The starting design was a 72-residue minibinder modelled against a DNA mimic protein DMP19 C-terminal domain-containing protein from Methylobacterium.

Target sequence, possibly a single domain: MPRLIVPFPSDADMADDDSVVENFFDSVHSYLDRHVHDTDRSIAETDCPEIEVCQALFYEAQINNGGHIQFVCNTNDDEETYRAVASGLMRVGARRHLAVLLDFVEWRRGNPALMHGMLRQPDPYQGPHRPFFDRCDDAFFAESEARISRYAADWIRSSVHVAQVPIEEYLDYKAGRRSHTLL

Starting binder: MSLLRARELTREERREKHEEAHRIIKYAAKNFSREEAKEAFERLDEEAIENGGVLPFNPDTLFKRYVLLKAR

The predicted pose of the binder on its target:
């Protein structure tokens, strides 16, 4: 991943954790959309801090919306996704959320029949796997005092090139008319 | 993106959202061919995004559940 710029239209937006993570996510994915077809290597095979932090943010969004069942179903129980999320959580310092994910990953590796049953069931929210998934969700939300997005925003502000730009330039970035790559 | 700003839902809200997703899959299994279902799920996801909402399942996940249900 080359060095990216994360543009903002105001200092207030740069101070807002939700704005910071959204603009970061957009900057990374704008680059990937332009370059995913330029290499033979999969993105998951690339050791990339920015992708790993984006995966941690995606994990939070999935759990907020539909819990670990939603996350697993939408990612097709992909081990590389779990590795990338774990690396992103570790990188931003979200240690308690990392512990929740690692407990889930250990359990699913030990319960292949339950995972297989869930993934082949038309309604994955029904079945004998539910009590464990519910406990994972409960453990995740017990850490609500420190959101993954807060950890990620702090990391982004300190580790990525963030810059306030004139509104016209900001709109050019959002419309895809300006590259997020620093030269 | 609205995806990253999904607010924390209560257990009941997540259950209701999931039950709606399952009703959508059941309707499609009863009324749509495979190609109709695939197109419908993609359109549904696009409409949710435009309205600031997020479906629990992406179109590929919805389609996998459709196939499983239709086979029964």
């Amino acid at each position: 991943m080359p060095r990216l710029i994360v543009p903002f239209p105001s200092d207030a937006d740069m101070a807002d954790d939700d704005s910071v993570v959204e603009n970061f996510f957009d900057s990374v994915h704008s680059y990937l959309d332009r370059h995913v077809h330029d290499t033979d290597r999969s993105i998951a095979e690339t050791d990339c801090p920015e992708i790993e932090v984006c995966q941690a943010l995606f994990y939070e969004a999935q759990i907020n919306n539909g819990g670990h069942i939603q996350f697993v179903c939408n990612t097709n129980d992909d081990e590389e996704t779990y590795r990338a999320v774990a690396s992103g959580l570790m990188r931003v310092g979200a240690r308690r959320h990392l512990a929740v994910l690692l407990d889930f990953v250990e359990w699913r590796r030990g319960n292949p029949a339950l995972m297989h049953g869930m993934l082949r069931q038309p309604d994955p929210y029904q079945g004998p796997h539910r009590p464990f998934f519910d406990r994972c969700d409960d453990a995740f939300f017990a850490e609500s005092e420190a959101r993954i997005s807060r950890y990620a925003a702090d990391w982004i502000r300190s580790s990525v090139h963030v810059a306030q730009v004139p509104i016209e330039e900001y709109l050019d970035y959002k419309a895809g008319r300006r590259s997020h790559t620093l030269l | 993106m609205s995806l990253l700003r999904a607010r924390e839902l209560t257990r009941e809200e997540r259950r209701e959202k999931h039950e709606e997703a399952h009703r959508i899959i059941k309707y499609a299994a009863k009324n749509f061919s495979r190609e109709e279902a695939k197109e419908a799920f993609e359109r549904l996801d696009e409409e949710a995004i435009e309205n600031g909402g997020v479906l629990p399942f992406n179109p590929d996940t919805l389609f996998k559940r459709y196939v499983l249900l239709k086979a029964r």

The binder's N-terminal loop and helix 1 ran across target Asn64, Asn65 and Phe141, with the helix reaching on to Asp123 and Tyr125. The loop before helix 3 hydrogen-bonded to target Gln70 and Asn74, and helix 3 stretched from target Cys73 to the loop around Pro122. All structures and outcomes were computed, not measured in experiments. Each trial mutated the baseline, the best design up to that point.

Trial 1 made P56Y in the loop before helix 3, where the proline backbone hydrogen-bonded to target Gln70 and Asn74. Predicted affinity rose, and the variant became the baseline. Tyr56 kept the bond to Asn74, lay against target Gly66 and Gln70, and hydrogen-bonded to the Gly66 backbone. Binder Ala6 and Val54 gained contact with target Asn65, while binder Arg15 replaced Phe57 at target Tyr125. The ring probably helped by covering surface left open by glycine's lack of a side chain.

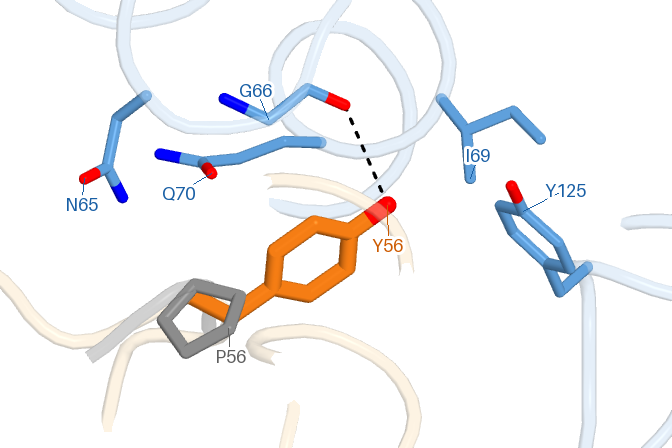
P56Y near target Asn65, Gly66, Gln70 and Tyr125, with the old side chain gray, the new one orange and target residues blue. Here and below, any dashes link polar atoms that lie close in one sampled model; the text goes by what most predictions agree on, which may be fewer bonds.

Trial 2 tested K17L in helix 1, at a lysine resting against target Asn65. The variant was predicted to bind far more weakly. Leucine only grazed Asn65, binder Ala6 lost its backbone hydrogen bond to target Asn64, and binder Arg15 and Val54 lost their new contacts. A long, flexible side chain with a polar tip seemed a better partner for this asparagine.

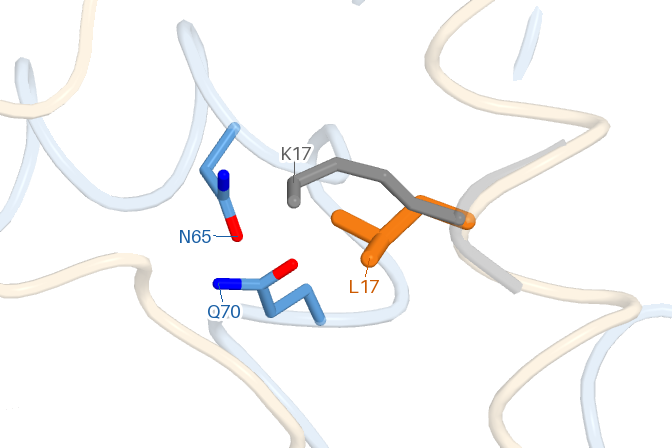
K17L beside target Asn65 and Gln70.

In trial 3, E8D shortened an N-terminal loop glutamate that leaned on target Phe141. Predicted affinity fell. Asp8 held no lasting contact, and binder Ala6 and Leu9 both lost their backbone bonds to target Asn64, although binder His18 gained contact with target Pro124. With the charge unchanged, lost reach was the likely cause.

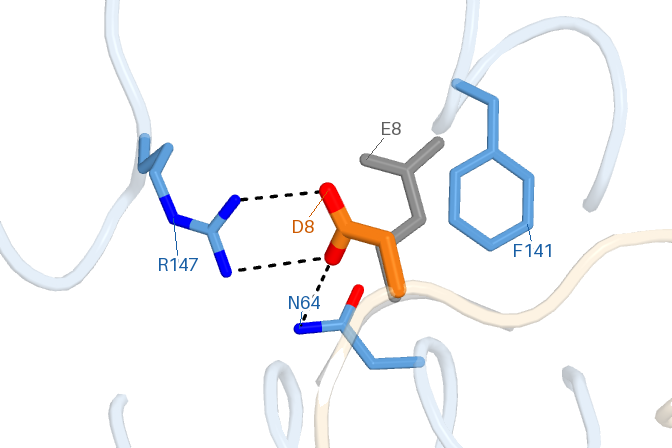
E8D with target Asn64, Phe141 and Arg147.

Trial 4 introduced T61I in helix 3. The threonine sat against target Cys73 and hydrogen-bonded to its backbone and to target Asn74. The mutation was predicted to destabilize the complex greatly. No reliable bound arrangement emerged, but isoleucine keeps the branching and lacks the hydroxyl, which suggested that those hydrogen bonds mattered.

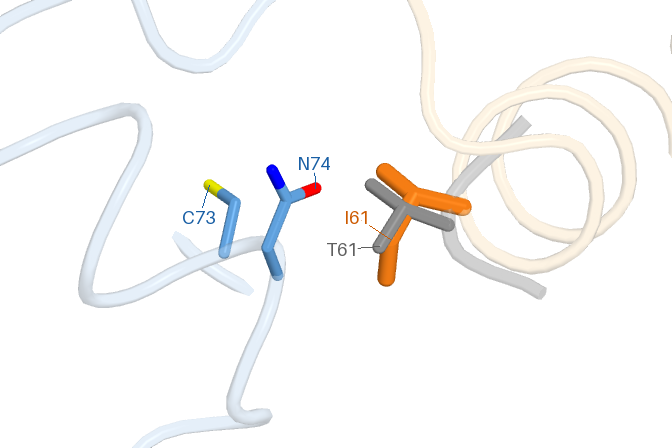
T61I next to target Cys73 and Asn74.

Trial 5, N58R, replaced a loop asparagine that lay against target Asn74 and hydrogen-bonded to it through both backbone and side chain. Predicted affinity fell sharply. The binder could not be placed with confidence; arginine was probably too long to reproduce such a close pairing.

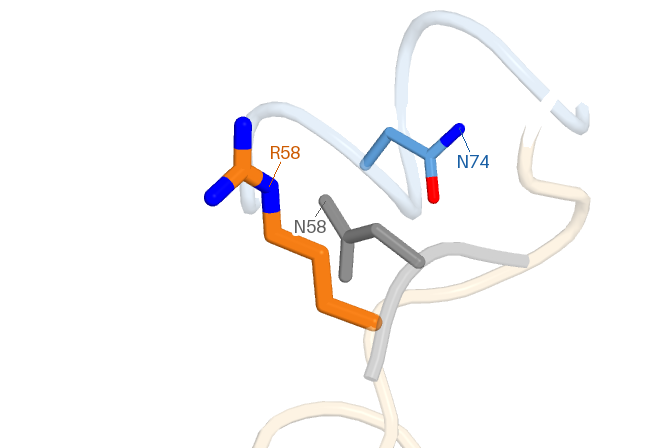
N58R beside target Asn74.

For trial 6, L68F changed a helix 3 leucine in contact with target Arg120 and Pro122. This variant was predicted to bind much more weakly. Its position on the target was uncertain, so poor accommodation of the rigid ring remained only a possible explanation.

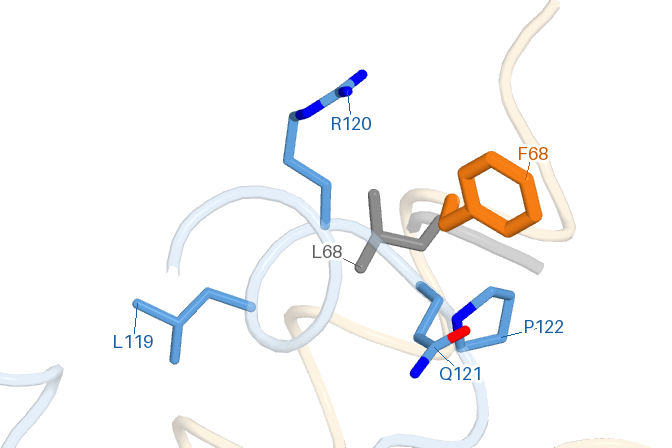
L68F laid onto the earlier design's pose, with target Leu119, Arg120, Gln121 and Pro122.

Trial 7 returned to the glutamate on target Phe141 with E8F. A large fall in predicted affinity followed. The ring touched target Asn64 and Phe141, and binder Tyr56 gained a backbone bond to target Gln70. However, binder Ala6 lost its bond to Asn64, and binder Lys17 and Val54 came off target Asn65. Both replacements of Glu8 cost the Ala6 bond, suggesting that glutamate helped seat the loop.

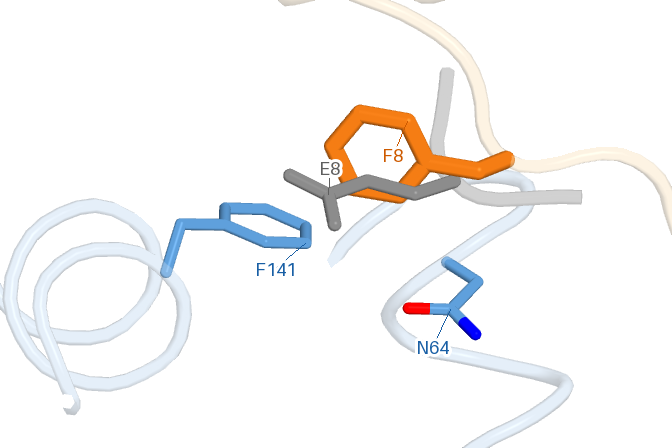
E8F with target Asn64 and Phe141.

Trial 8 made L4I in the N-terminal loop, where leucine contacted target Phe25 and Leu57. The mutation was predicted to stabilize the complex and joined P56Y in the baseline. Ile4 merely brushed target Ala61, so the contacts did not explain the gain.

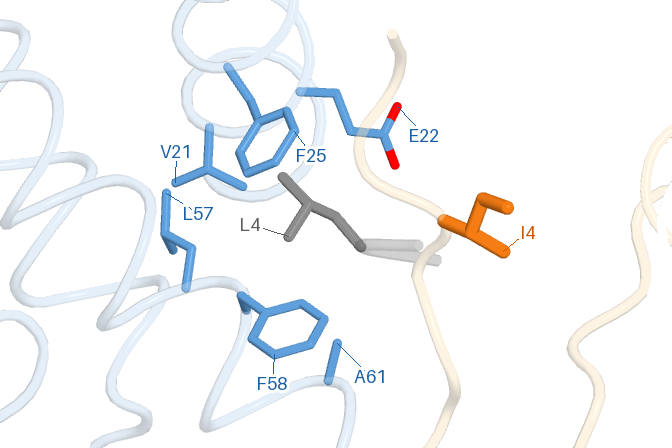
L4I among target Val21, Glu22, Phe25, Leu57, Phe58 and Ala61.

Trial 9 applied K17L to this updated baseline, in which the lysine still rested on target Asn65. Predicted affinity dropped steeply. Leucine again hardly reached Asn65, this time with no losses elsewhere, which pointed to the lysine's own contribution.

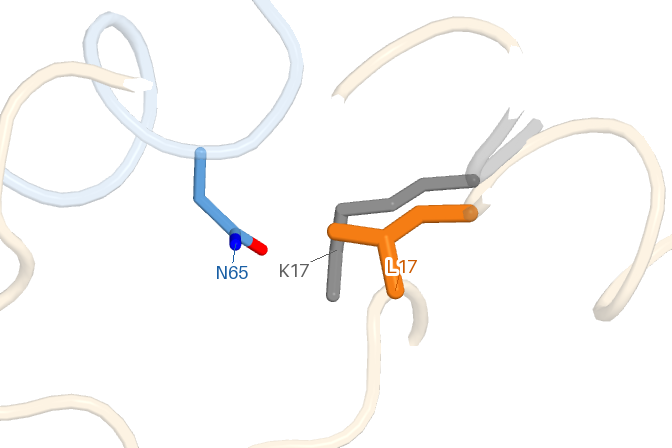
K17L next to target Asn65.

Trial 10 placed R11H in helix 1. The arginine lay against target Asp134 and formed a salt bridge with it, while sitting near the like charge of target Arg130. The variant was predicted to bind far more weakly. His11 found no steady partner, probably because a shorter, mostly neutral side chain could not sustain the ion pair.

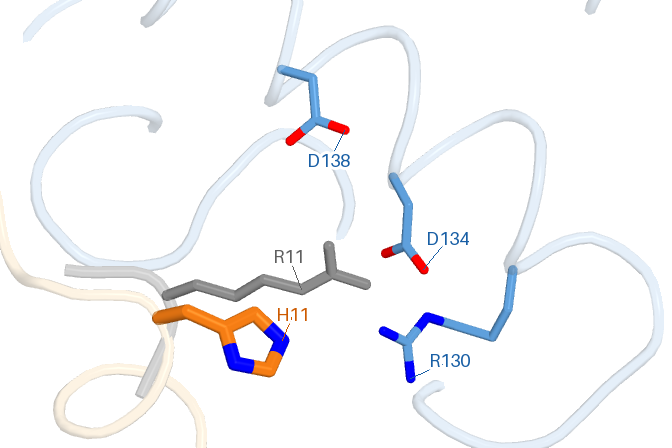
R11H with target Arg130, Asp134 and Asp138.

In trial 11, L9Q altered a loop leucine that touched target Asn65 and shared a backbone-to-backbone hydrogen bond with target Asn64. The change was predicted to destabilize the complex strongly. Glutamine kept both interactions, and binder Lys17 even gained a hydrogen bond to Asn65. The contacts left the result unexplained, though leucine's nonpolar bulk may have supported the loop.

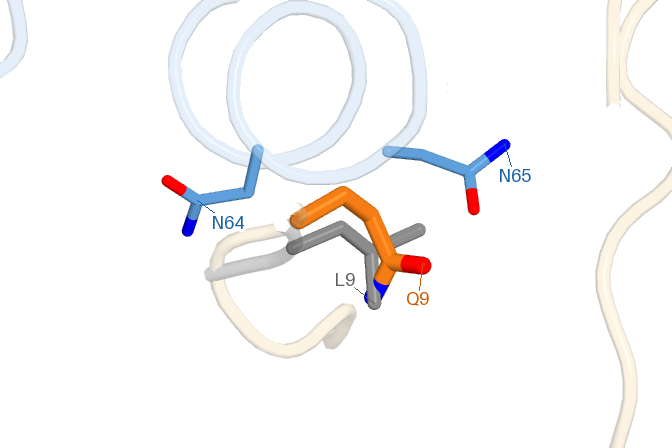
L9Q beside target Asn64 and Asn65.

Trial 12 tested K64I at a helix 3 lysine that made only marginal contact with target Asn76 in this baseline. Predicted affinity fell a long way, and no dependable binding geometry was found. The lysine hydrogen-bonded to Asn76 in the starting design, so losing a polar group there may have mattered.

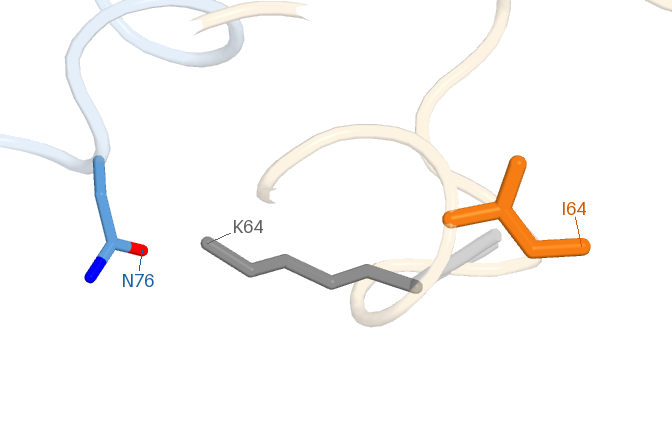
K64I laid onto the earlier design's pose, near target Asn76.

Trial 13 made L68Y, with the leucine then lying against target Arg120, Gln121 and Pro122. Much weaker binding was predicted. As with phenylalanine, the binder's placement was unresolved, suggesting that an aromatic ring fitted poorly here with or without a hydroxyl.

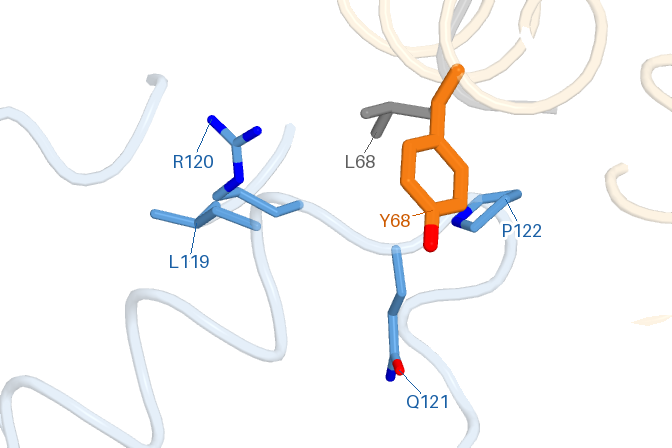
L68Y laid onto the earlier design's pose, with target Leu119, Arg120, Gln121 and Pro122.

Trial 14, R11Y, exchanged the arginine paired with target Asp134 for tyrosine. The mutation was predicted to destabilize the complex severely. The model was too uncertain to supply contacts, but both replacements of Arg11 were consistent with a need for positive charge near the target's aspartates.

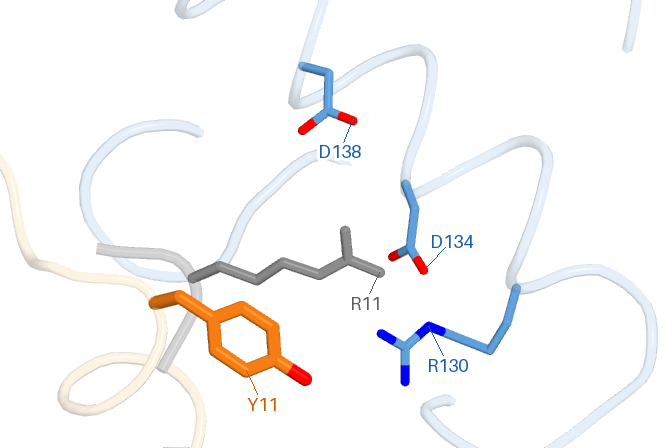
R11Y near target Arg130, Asp134 and Asp138.

Trial 15 introduced V54M in the loop before helix 3, where valine touched target Asn65. The variant was predicted to bind more tightly and became the baseline, retaining P56Y and L4I. Met54 kept the Asn65 contact and extended to target Ala61. Its longer, unbranched side chain probably reached nonpolar surface that valine could not.

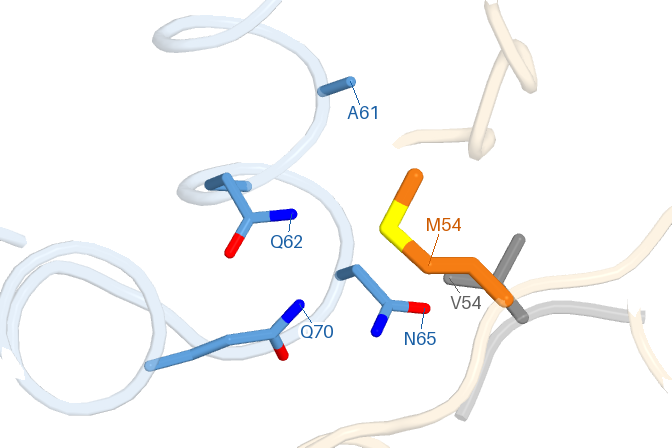
V54M with target Ala61, Gln62, Asn65 and Gln70.

In trial 16, R72M replaced the binder's C-terminal arginine, which rested on target Pro122. Predicted affinity was essentially unchanged, and the baseline kept arginine. Methionine also lay on Pro122, suggesting that this contact needed no charge. Binder Lys64 lost its hydrogen bond to target Asn76 and binder Leu68 left target Gln121 at little net cost, so that bond alone was unlikely to explain K64I.

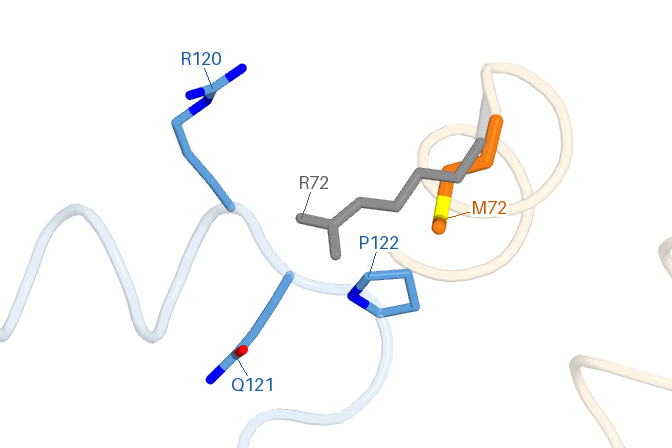
R72M beside target Arg120, Gln121 and Pro122.

Trial 17 tested Y56K. The tyrosine covered target Gly66 and Gln70, with a backbone bond to target Asn74. Predicted affinity fell markedly. Lysine made backbone bonds to Gln70 and Asn74, touched Gln70 and hydrogen-bonded to target Tyr125, which binder Phe57 also regained. However, the Gly66 contact disappeared, and binder Arg15, Met54 and Arg65 lost contact with target Tyr125, Ala61 and Leu119, respectively. The added hydrogen bonds apparently could not replace the ring's fit.

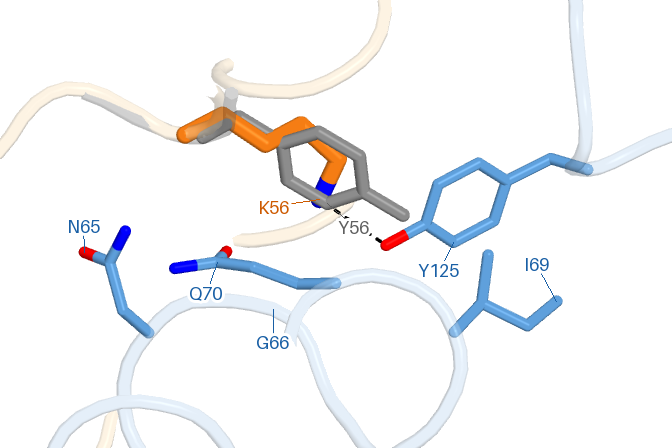
Y56K among target Asn65, Gly66, Ile69, Gln70 and Tyr125.

Trial 18 made L69V at a helix 3 leucine that lay on target Pro122. The variant was predicted to bind far more weakly and had no trustworthy placement. Valine is shorter and less favorable in helices, so it may have compromised both the contact and the helix.

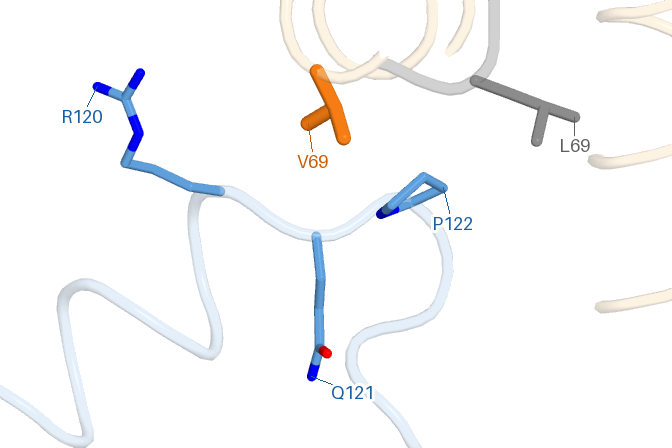
L69V laid onto the earlier design's pose, with target Arg120, Gln121 and Pro122.

The best design overall was L4I+V54M+P56Y, with a confidently modelled interface and a predicted affinity far above that of the start.

Final binder: MSLIRARELTREERREKHEEAHRIIKYAAKNFSREEAKEAFERLDEEAIENGGMLYFNPDTLFKRYVLLKAR

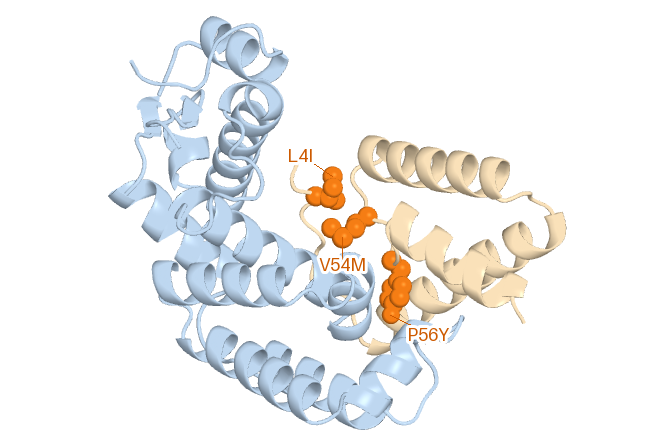
The whole final complex, with the target pale blue, the binder pale orange and the side chains of L4I+V54M+P56Y as orange spheres.

Taken together, the predictions favored a binder that covered the target's small residues, with tyrosine at binder position 56 over Gly66 and methionine at 54 reaching Ala61. Around target Cys73 and Asn74, they favored compact hydrogen-bonding side chains, binder Asn58 and Thr61. At the target's Pro122 loop, binder Leu68 and Leu69 were preferred, while position 72 accepted arginine or methionine. Binder Arg14, His18, His22, Phe57 and Arg65 also lined the interface but were never varied.

Toward the binder's N-terminus, the predictions favored Glu8 against target Phe141, Leu9 and Lys17 against target Asn65, and the positive charge of Arg11 near target Asp134 and Asp138, the latter being its salt-bridge partner in the final design. Isoleucine was preferred at binder position 4 for no evident reason. The changes to avoid in the binder, according to the predictions, were aromatic rings at 8, 11 or 68, shorter side chains at 8 or 69, branched nonpolar replacements at 17, 61 or 64, glutamine at 9, and long cationic side chains at 56 or 58.